# Fitting a minibinder to a KaiC-like domain

A protein surface that mixes hydrocarbon, hydroxyl groups and charges poses a problem of compensation. A binder gains by covering the nonpolar parts, but it also strips water from their polar neighbors, which then need new partners. The site considered here, on a KaiC-like domain-containing protein from Methanomicrobiales, is such a surface: phenylalanines and aliphatic side chains lie among serines, threonines and lysines, mostly on helices.

Target sequence: MEFKMGEDNKKIILALSPSRTYRENNLAMLKEVQKRDELRTIIICLNQPQSFLMDFYGKNGIDMNRVFFVDAITKYATGSAPKNIENCLFVSRPGDLTSMSIAVTSVINKFKNDKIIIFLDSVNALLIHTNSVNLTKFIHFIISKLRVLNISGIFLAVEKGLDPILLNQIMLFADEMVEFPDGSQQ

Starting minibinder, 65 residues: NEEKIEEIEDLNEELEDKLNDDNYFEVVEEIYDLVDEHGFGFDDMDSDGLDKIIKLIKKLIKKYS

Backbone model:
Amino acid sequence: MEFKMGEDNKKIILALSPSRTYRENNLAMLKEVQKRDELRTIIICLNQPQSFLMDFYGKNGIDMNRVFFVDAITKYATGSAPKNIENCLFVSRPGDLTSMSIAVTSVINKFKNDKIIIFLDSVNALLIHTNSVNLTKFIHFIISKLRVLNISGIFLAVEKGLDPILLNQIMLFADEMVEFPDGSQQ
Amino acid sequence: NEEKIEEIEDLNEELEDKLNDDNYFEVVEEIYDLVDEHGFGFDDMDSDGLDKIIKLIKKLIKKYS
């Protein structure tokens, strides 16, 4: 089943992917998003850093001029961020959800005159750095801000990688849940 | 400026324990307004802007203690 978006929907989508096909499904979602003219994607990088995603998406036909990254990995992992990277805002500590919230707010305001969508990659990766309570606060803040501003959002998670209570809480905030099929017959 | 950014990150961790559904939006927006006056994100701010952020976060921690 392919991931599909409506043309005029301002929706908050929780997308569940099997771990085996996660990278393929991530790409498929961004391709579907870019079928909309002039839609800019703000990617919150918690699973793969900006440098990897830029190379991966660029090689696979994504228009990188319509992508902006909030990278919460590079400074955390290496202690520094590349200078003069125009398509990225770096955050030092992915567990600092206040800094993450401010970074997301800053990027939304930077592109306030554009059509934008938020793409979080991934909910599971946040749990490495924080607990379920603080994660829920952050997700609720982002979703609430998107709804007030009529901005769509996609929250990608690995299937079976979330505690059922947490999954249910996020599903209550979302408008729709999409499950990518497991291609394995086993 | 890296030392000041590290201080801000430590203060944000302390502030996060004070945040709830009643104050989260207002706190984030107040910090954001000051960041926006002085740059784009903390990494783009000058030393004066970072000093003001540190003072604001300390004030917010005290306010919600």

All structures and outcomes here are computed rather than measured, with each mutation's effect inferred from a prediction of the complex.

At the start, the binder's first helix lies along the target's stretch from S92 to S99. Its second helix crosses the target helices bearing I102 and F141, and the following loop reaches the target's F68 and L89. Each design is made from, and compared with, the working design, meaning the best one so far.

## F40→G

The F40→G form of the binder is predicted to grip the target far less tightly. In the starting design, F40 extends from the binder's loop to nestle among the target's F68, L89, S106, V107 and K110. Glycine removes the side chain and loosens the backbone, and the binder can no longer be placed reliably. The ring probably anchors the loop in this largely nonpolar pocket, and it stays.

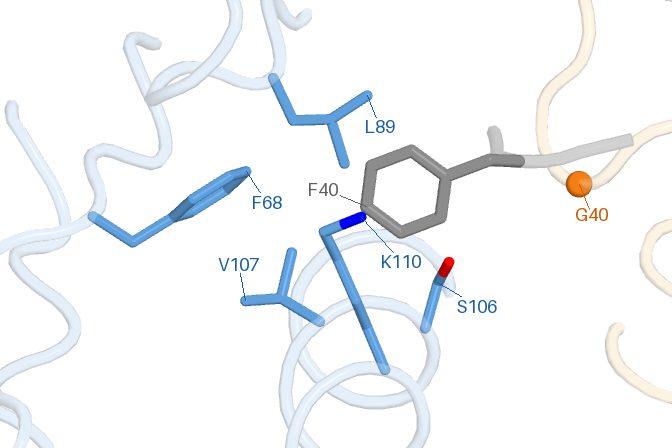
F40→G beside target F68, L89, S106, V107 and K110, with the old side chain gray, the new residue orange and the target's residues blue. Each close-up shows one of several predicted models, with close polar atoms joined by dashes; a bond that most other predictions lack is treated as absent in the text.

## Y24→F

With Y24→F, recognition of the target is expected to improve. The tyrosine, on the binder's second helix, hydrogen-bonds to target S101 and rests against F141. Phenylalanine gives up that bond, keeps F141 and adds contact with target L97 and T98. A hydroxyl is costly to take out of water, and this one may not repay the cost, whereas a plain ring can settle against nonpolar neighbors. The mutation enters the working design.

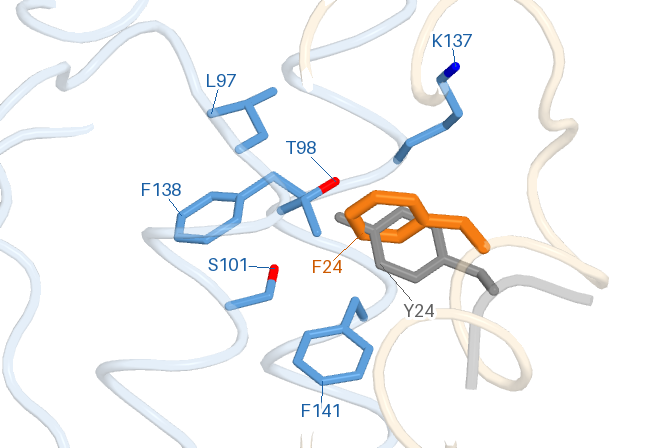
Y24→F among target L97, T98, S101, K137, F138 and F141.

## V28→P + Y32→F

With the working design as the baseline, V28→P + Y32→F sharply lowers predicted affinity. Both positions lie on the second helix, where V28 touches target S101 and F141, while Y32 lies against target T105 and S106 and hydrogen-bonds to N109. The double mutant yields no dependable model of the complex. Proline lacks the amide hydrogen that a helix needs, and phenylalanine lacks tyrosine's hydroxyl, so either could contribute. Neither is kept.

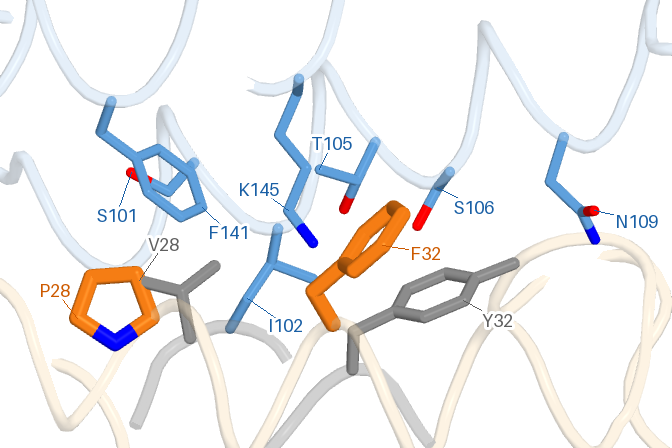
V28→P + Y32→F, with target S101, I102, T105, S106, N109 and F141.

## D36→Q

As far as modelled binding goes, D36→Q is detrimental. The aspartate, late in the second helix, only grazes target N109, and the glutamine does the same. The contacts do not explain the loss, although removing a negative charge near a lysine-rich surface might matter. The working design retains D36.

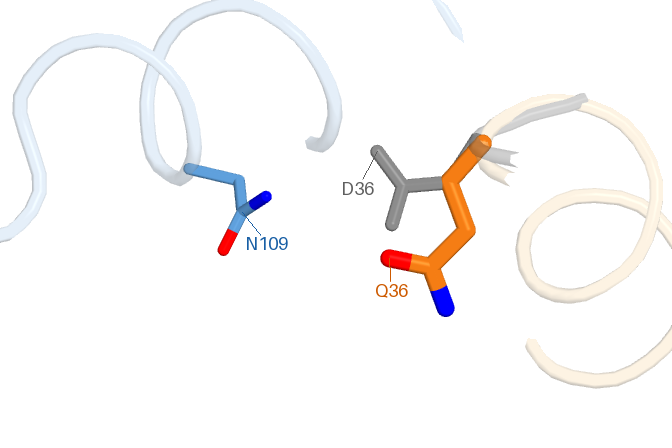
D36→Q next to target N109.

## F40→R

After F40→R, the binder is predicted to hold the target much more loosely than the working design does. The loop loses the ring that sits against target F68, L89 and V107, and no trustworthy bound arrangement emerges. Arginine is large, but it is also flexible and charged, and target K110 borders the pocket. Together with the glycine result, this suggests a need for nonpolar bulk. F40 remains.

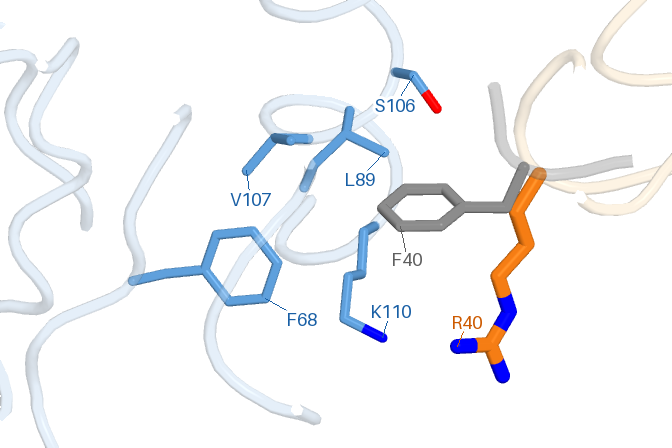
F40→R with target F68, L89, S106, V107 and K110.

## E16→D

The computed effect of E16→D on binding is essentially null. From the first helix, either acid touches target L97, hydrogen-bonds to T98 and to the backbone of L97 and T98, and sits near the like charge of target D96. The mutant loses a backbone hydrogen bond to target K137, while binder E9, F24 and F25 gain contacts with target R93, K137 and K145, respectively. These shifts may offset one another. The working design keeps E16.

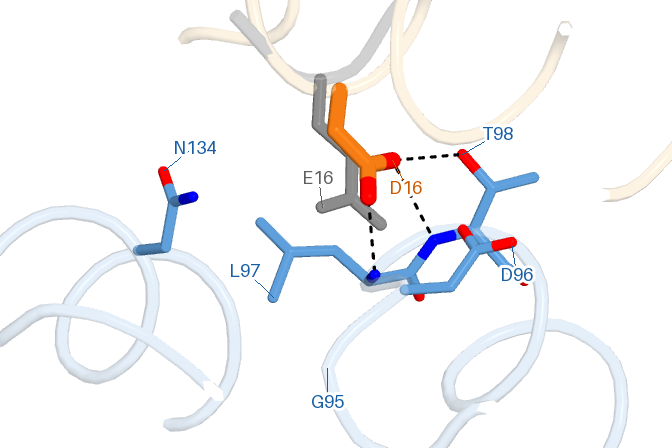
E16→D beside target G95, D96, L97, T98 and N134.

## E29→D

The E29→D form is expected to grip the target much less tightly. E29, on the second helix, makes a salt bridge with target K145, which aspartate, one methylene shorter, scarcely reaches. Binder N12 also loses its hydrogen bond to target S99, and binder F40 its contact with target V107. Since the charge is unchanged, reach appears to be what counts, and glutamate stays.

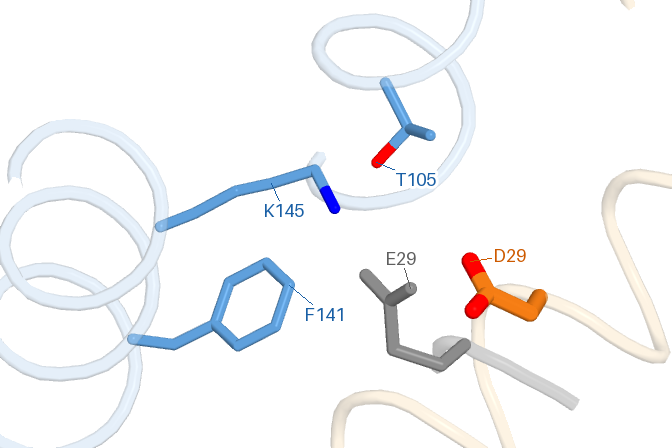
E29→D with target T105, F141 and K145.

## D21→Y

Should D21→Y be made, recognition is predicted to deteriorate markedly. D21, at the start of the second helix, only brushes target K137 and H140. Tyrosine lies against both, and binder F25 gains contact with target K145, but binder E16 loses a hydrogen bond to target T98 and binder F40 parts from target V107. The added packing may not make up for these disturbances, or for the loss of an acid near a lysine. The mutation is dropped.

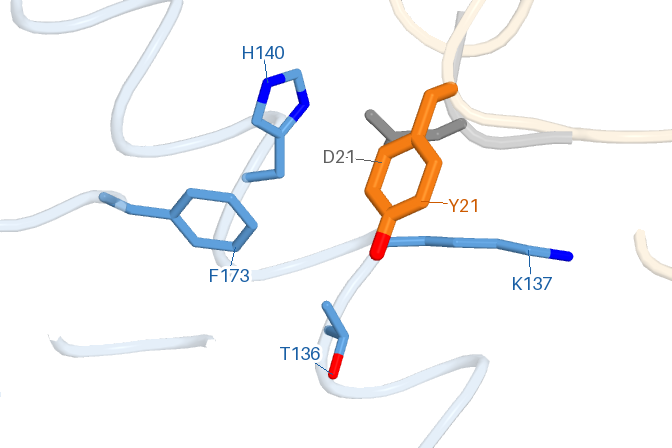
D21→Y near target T136, K137, H140 and F173.

## F24→V

Relative to the working design, F24→V greatly lowers computed affinity. The binder's phenylalanine spans target L97, T98 and F141; with valine, the binder's placement becomes uncertain. Both tyrosine and phenylalanine support a defined complex, so the position seems to need the reach and broad face of a ring, which a short, branched side chain cannot supply. F24 is retained.

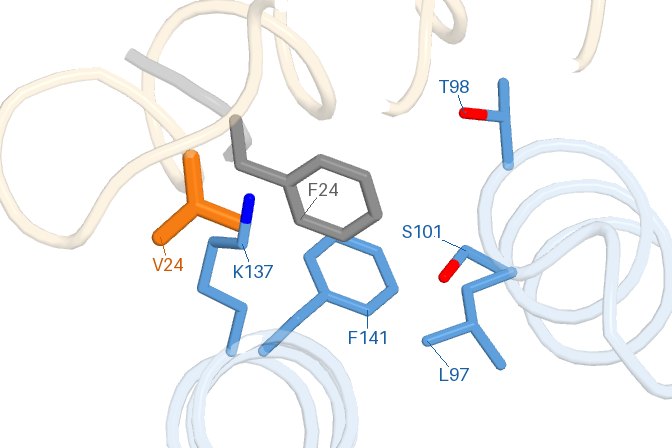
F24→V, laid onto the earlier design's pose, with target L97, T98, S101, K137 and F141.

## E9→N

For predicted binding, E9→N is beneficial. E9, on the first helix, forms a salt bridge with target R93 and a hydrogen bond with S92. Asparagine gives up both, but stays against R93 and now touches and hydrogen-bonds to target D96. Nearby, binder N12 loses its bond to target S99. An amide can donate a hydrogen bond to a carboxylate that glutamate would repel, which plausibly explains the gain. N9 is carried forward.

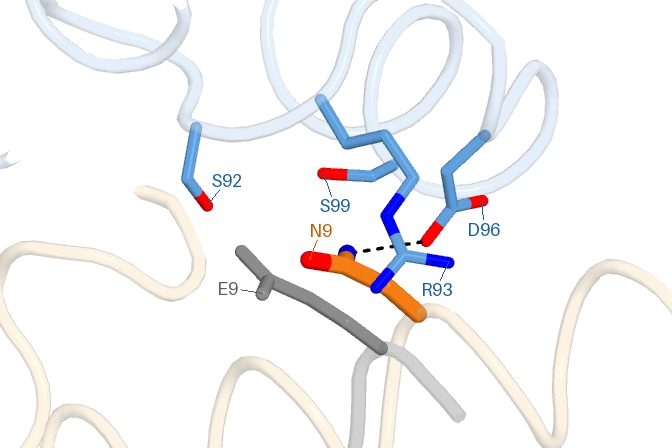
E9→N among target S92, R93, D96 and S99.

## F25→Y

After F25→Y, the modelled hold on the target is far looser than the working design's. F25, on the second helix, rests on target F141 and S144, whereas tyrosine keeps F141 and trades S144 for K145. On the first helix, N9 loses its packing against target D96, and E16 loses hydrogen bonds to target T98 and K137. In this sequence, accommodating the hydroxyl may shift the binder enough to disturb distant contacts. The working design is unchanged.

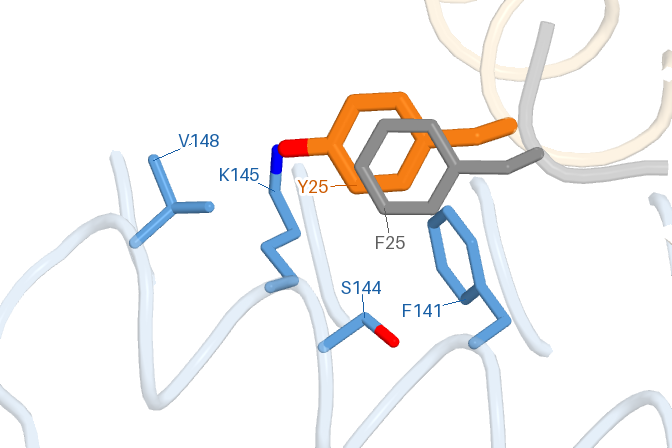
F25→Y beside target F141, S144, K145 and V148.

## N23→D

The predicted effect of N23→D on binding is favorable. Neither residue at this second-helix position makes lasting contact with the target, so the contacts offer no explanation. Aspartate often stabilizes the first turn of a helix, and extra negative charge could suit the target's lysines at a distance, but both ideas are conjecture. D23 joins the working design.

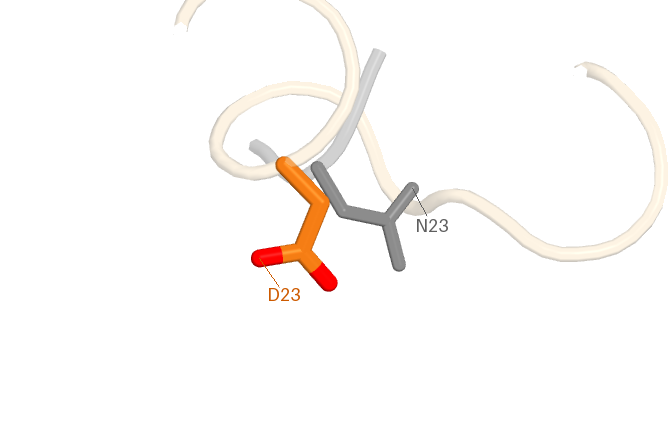
N23→D, with no target residue close enough to be drawn.

## F25→E

The F25→E form is predicted to grip the target less tightly. Glutamate still touches target F141 but lacks phenylalanine's contact with S144. A flexible, charged chain probably covers the target's aromatic surface less well than a ring does. The mutation is not adopted.

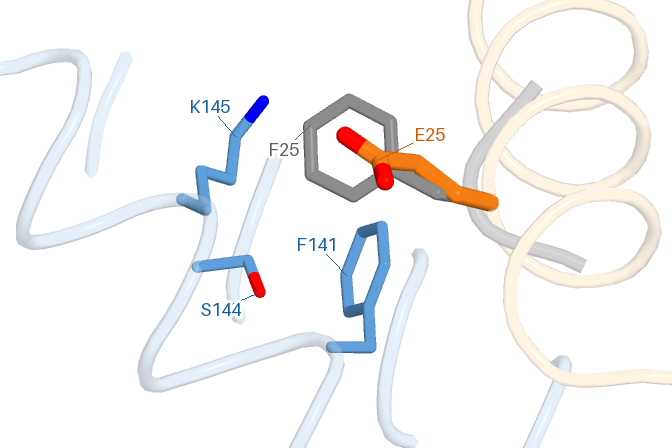
F25→E with target F141, S144 and K145.

## F25→Y + F42→Y

When F25→Y + F42→Y is made, recognition is expected to improve. This time Y25 preserves phenylalanine's contacts with target F141 and S144. In the binder's loop, F42 lies against target S99 and I102, while Y42 leaves I102 and adds a hydrogen bond to S99. Binder E13 and V28 gain contact with target D96 and T98, respectively, and binder D43 loses its packing against target K75.

The contrast with F25→Y alone suggests that the effect of Y25 depends on the surrounding sequence. The new bond to S99 may help, but F42→Y is not tested alone and D23 has arrived in the meantime, so the credit cannot be divided. Both mutations are carried forward.

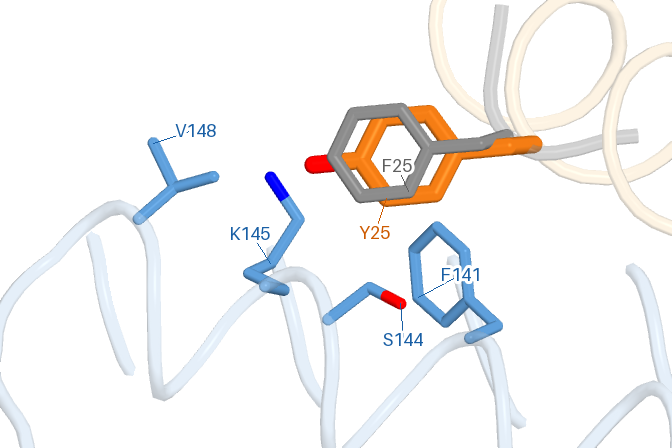
F25→Y in the double mutant, with target F141, S144, K145 and V148.

## E16→T + Y32→H

Against the working design, E16→T + Y32→H keeps predicted affinity at about baseline. Threonine retains hydrogen bonds to target T98 and K137, touches N134 and removes the like charge near D96, but it forfeits glutamate's bonds to the backbone of L97 and T98. Histidine preserves tyrosine's contacts with target I102, T105, S106 and N109 and adds a hydrogen bond to S106. Binder F24 and V28 also pick up target S101 and I102, respectively. The mutations may each be neutral or may cancel, and neither is kept.

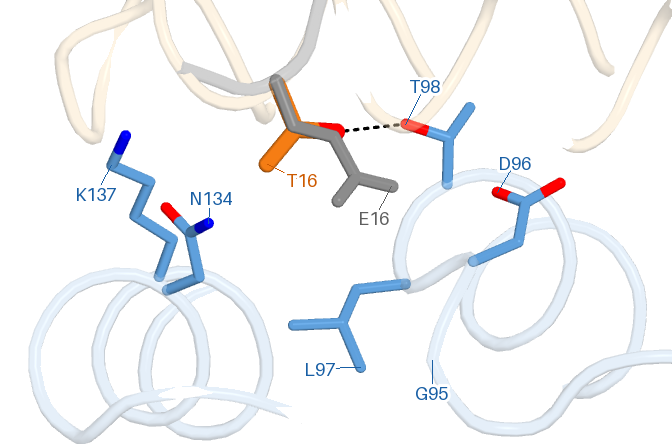
E16→T beside target G95, D96, L97, T98, N134 and K137.

## The resulting design

The best design overall carries E9→N + N23→D + Y24→F + F25→Y + F42→Y. It is predicted to bind far better than the starting design, and its interface is modelled with confidence.

Final sequence: NEEKIEEINDLNEELEDKLNDDDFYEVVEEIYDLVDEHGFGYDDMDSDGLDKIIKLIKKLIKKYS

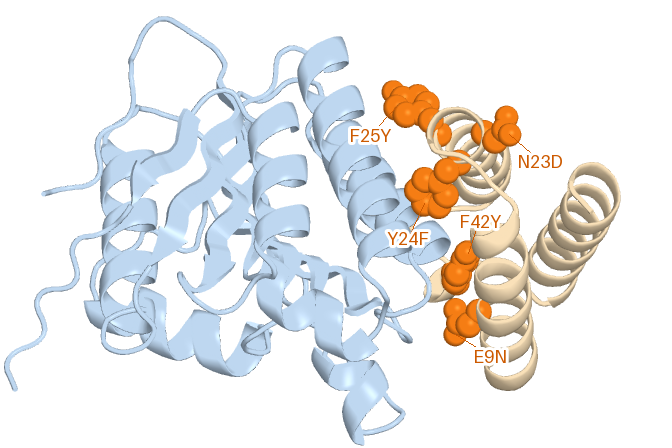
The whole final complex, with the target pale blue, the binder pale orange and the side chains that differ from the start as orange spheres.

## What this target wants from a binder

The predictions favor nonpolar rings as anchors: binder F40 in the pocket lined by target F68, L89 and V107, and binder F24 between target L97, T98 and F141. The second helix fills the space between them with V28, I31, Y32 and V35. At binder position 32, histidine is tolerated in place of tyrosine, at least alongside T16. At position 25, phenylalanine is preferred to glutamate, while tyrosine is favored only in the design that also has D23 and Y42.

Around this core, the predictions favor polar groups matched to their partners in chemistry and length. Binder N9 offers an amide to target D96, binder Y42 offers a hydroxyl to target S99, and binder E29 is long enough to pair with target K145. Binder position 16 is more permissive, with every residue tried there hydrogen-bonding to target T98. Aspartate is preferred to the alternatives tried at binder positions 21, 23 and 36, for reasons the contacts leave open.

The predictions argue against removing or charging the ring at binder position 40, shrinking the one at 24, shortening the acid at 29 and placing tyrosine at 21. Proline within the second helix is also best avoided, though the evidence comes only from a double mutant.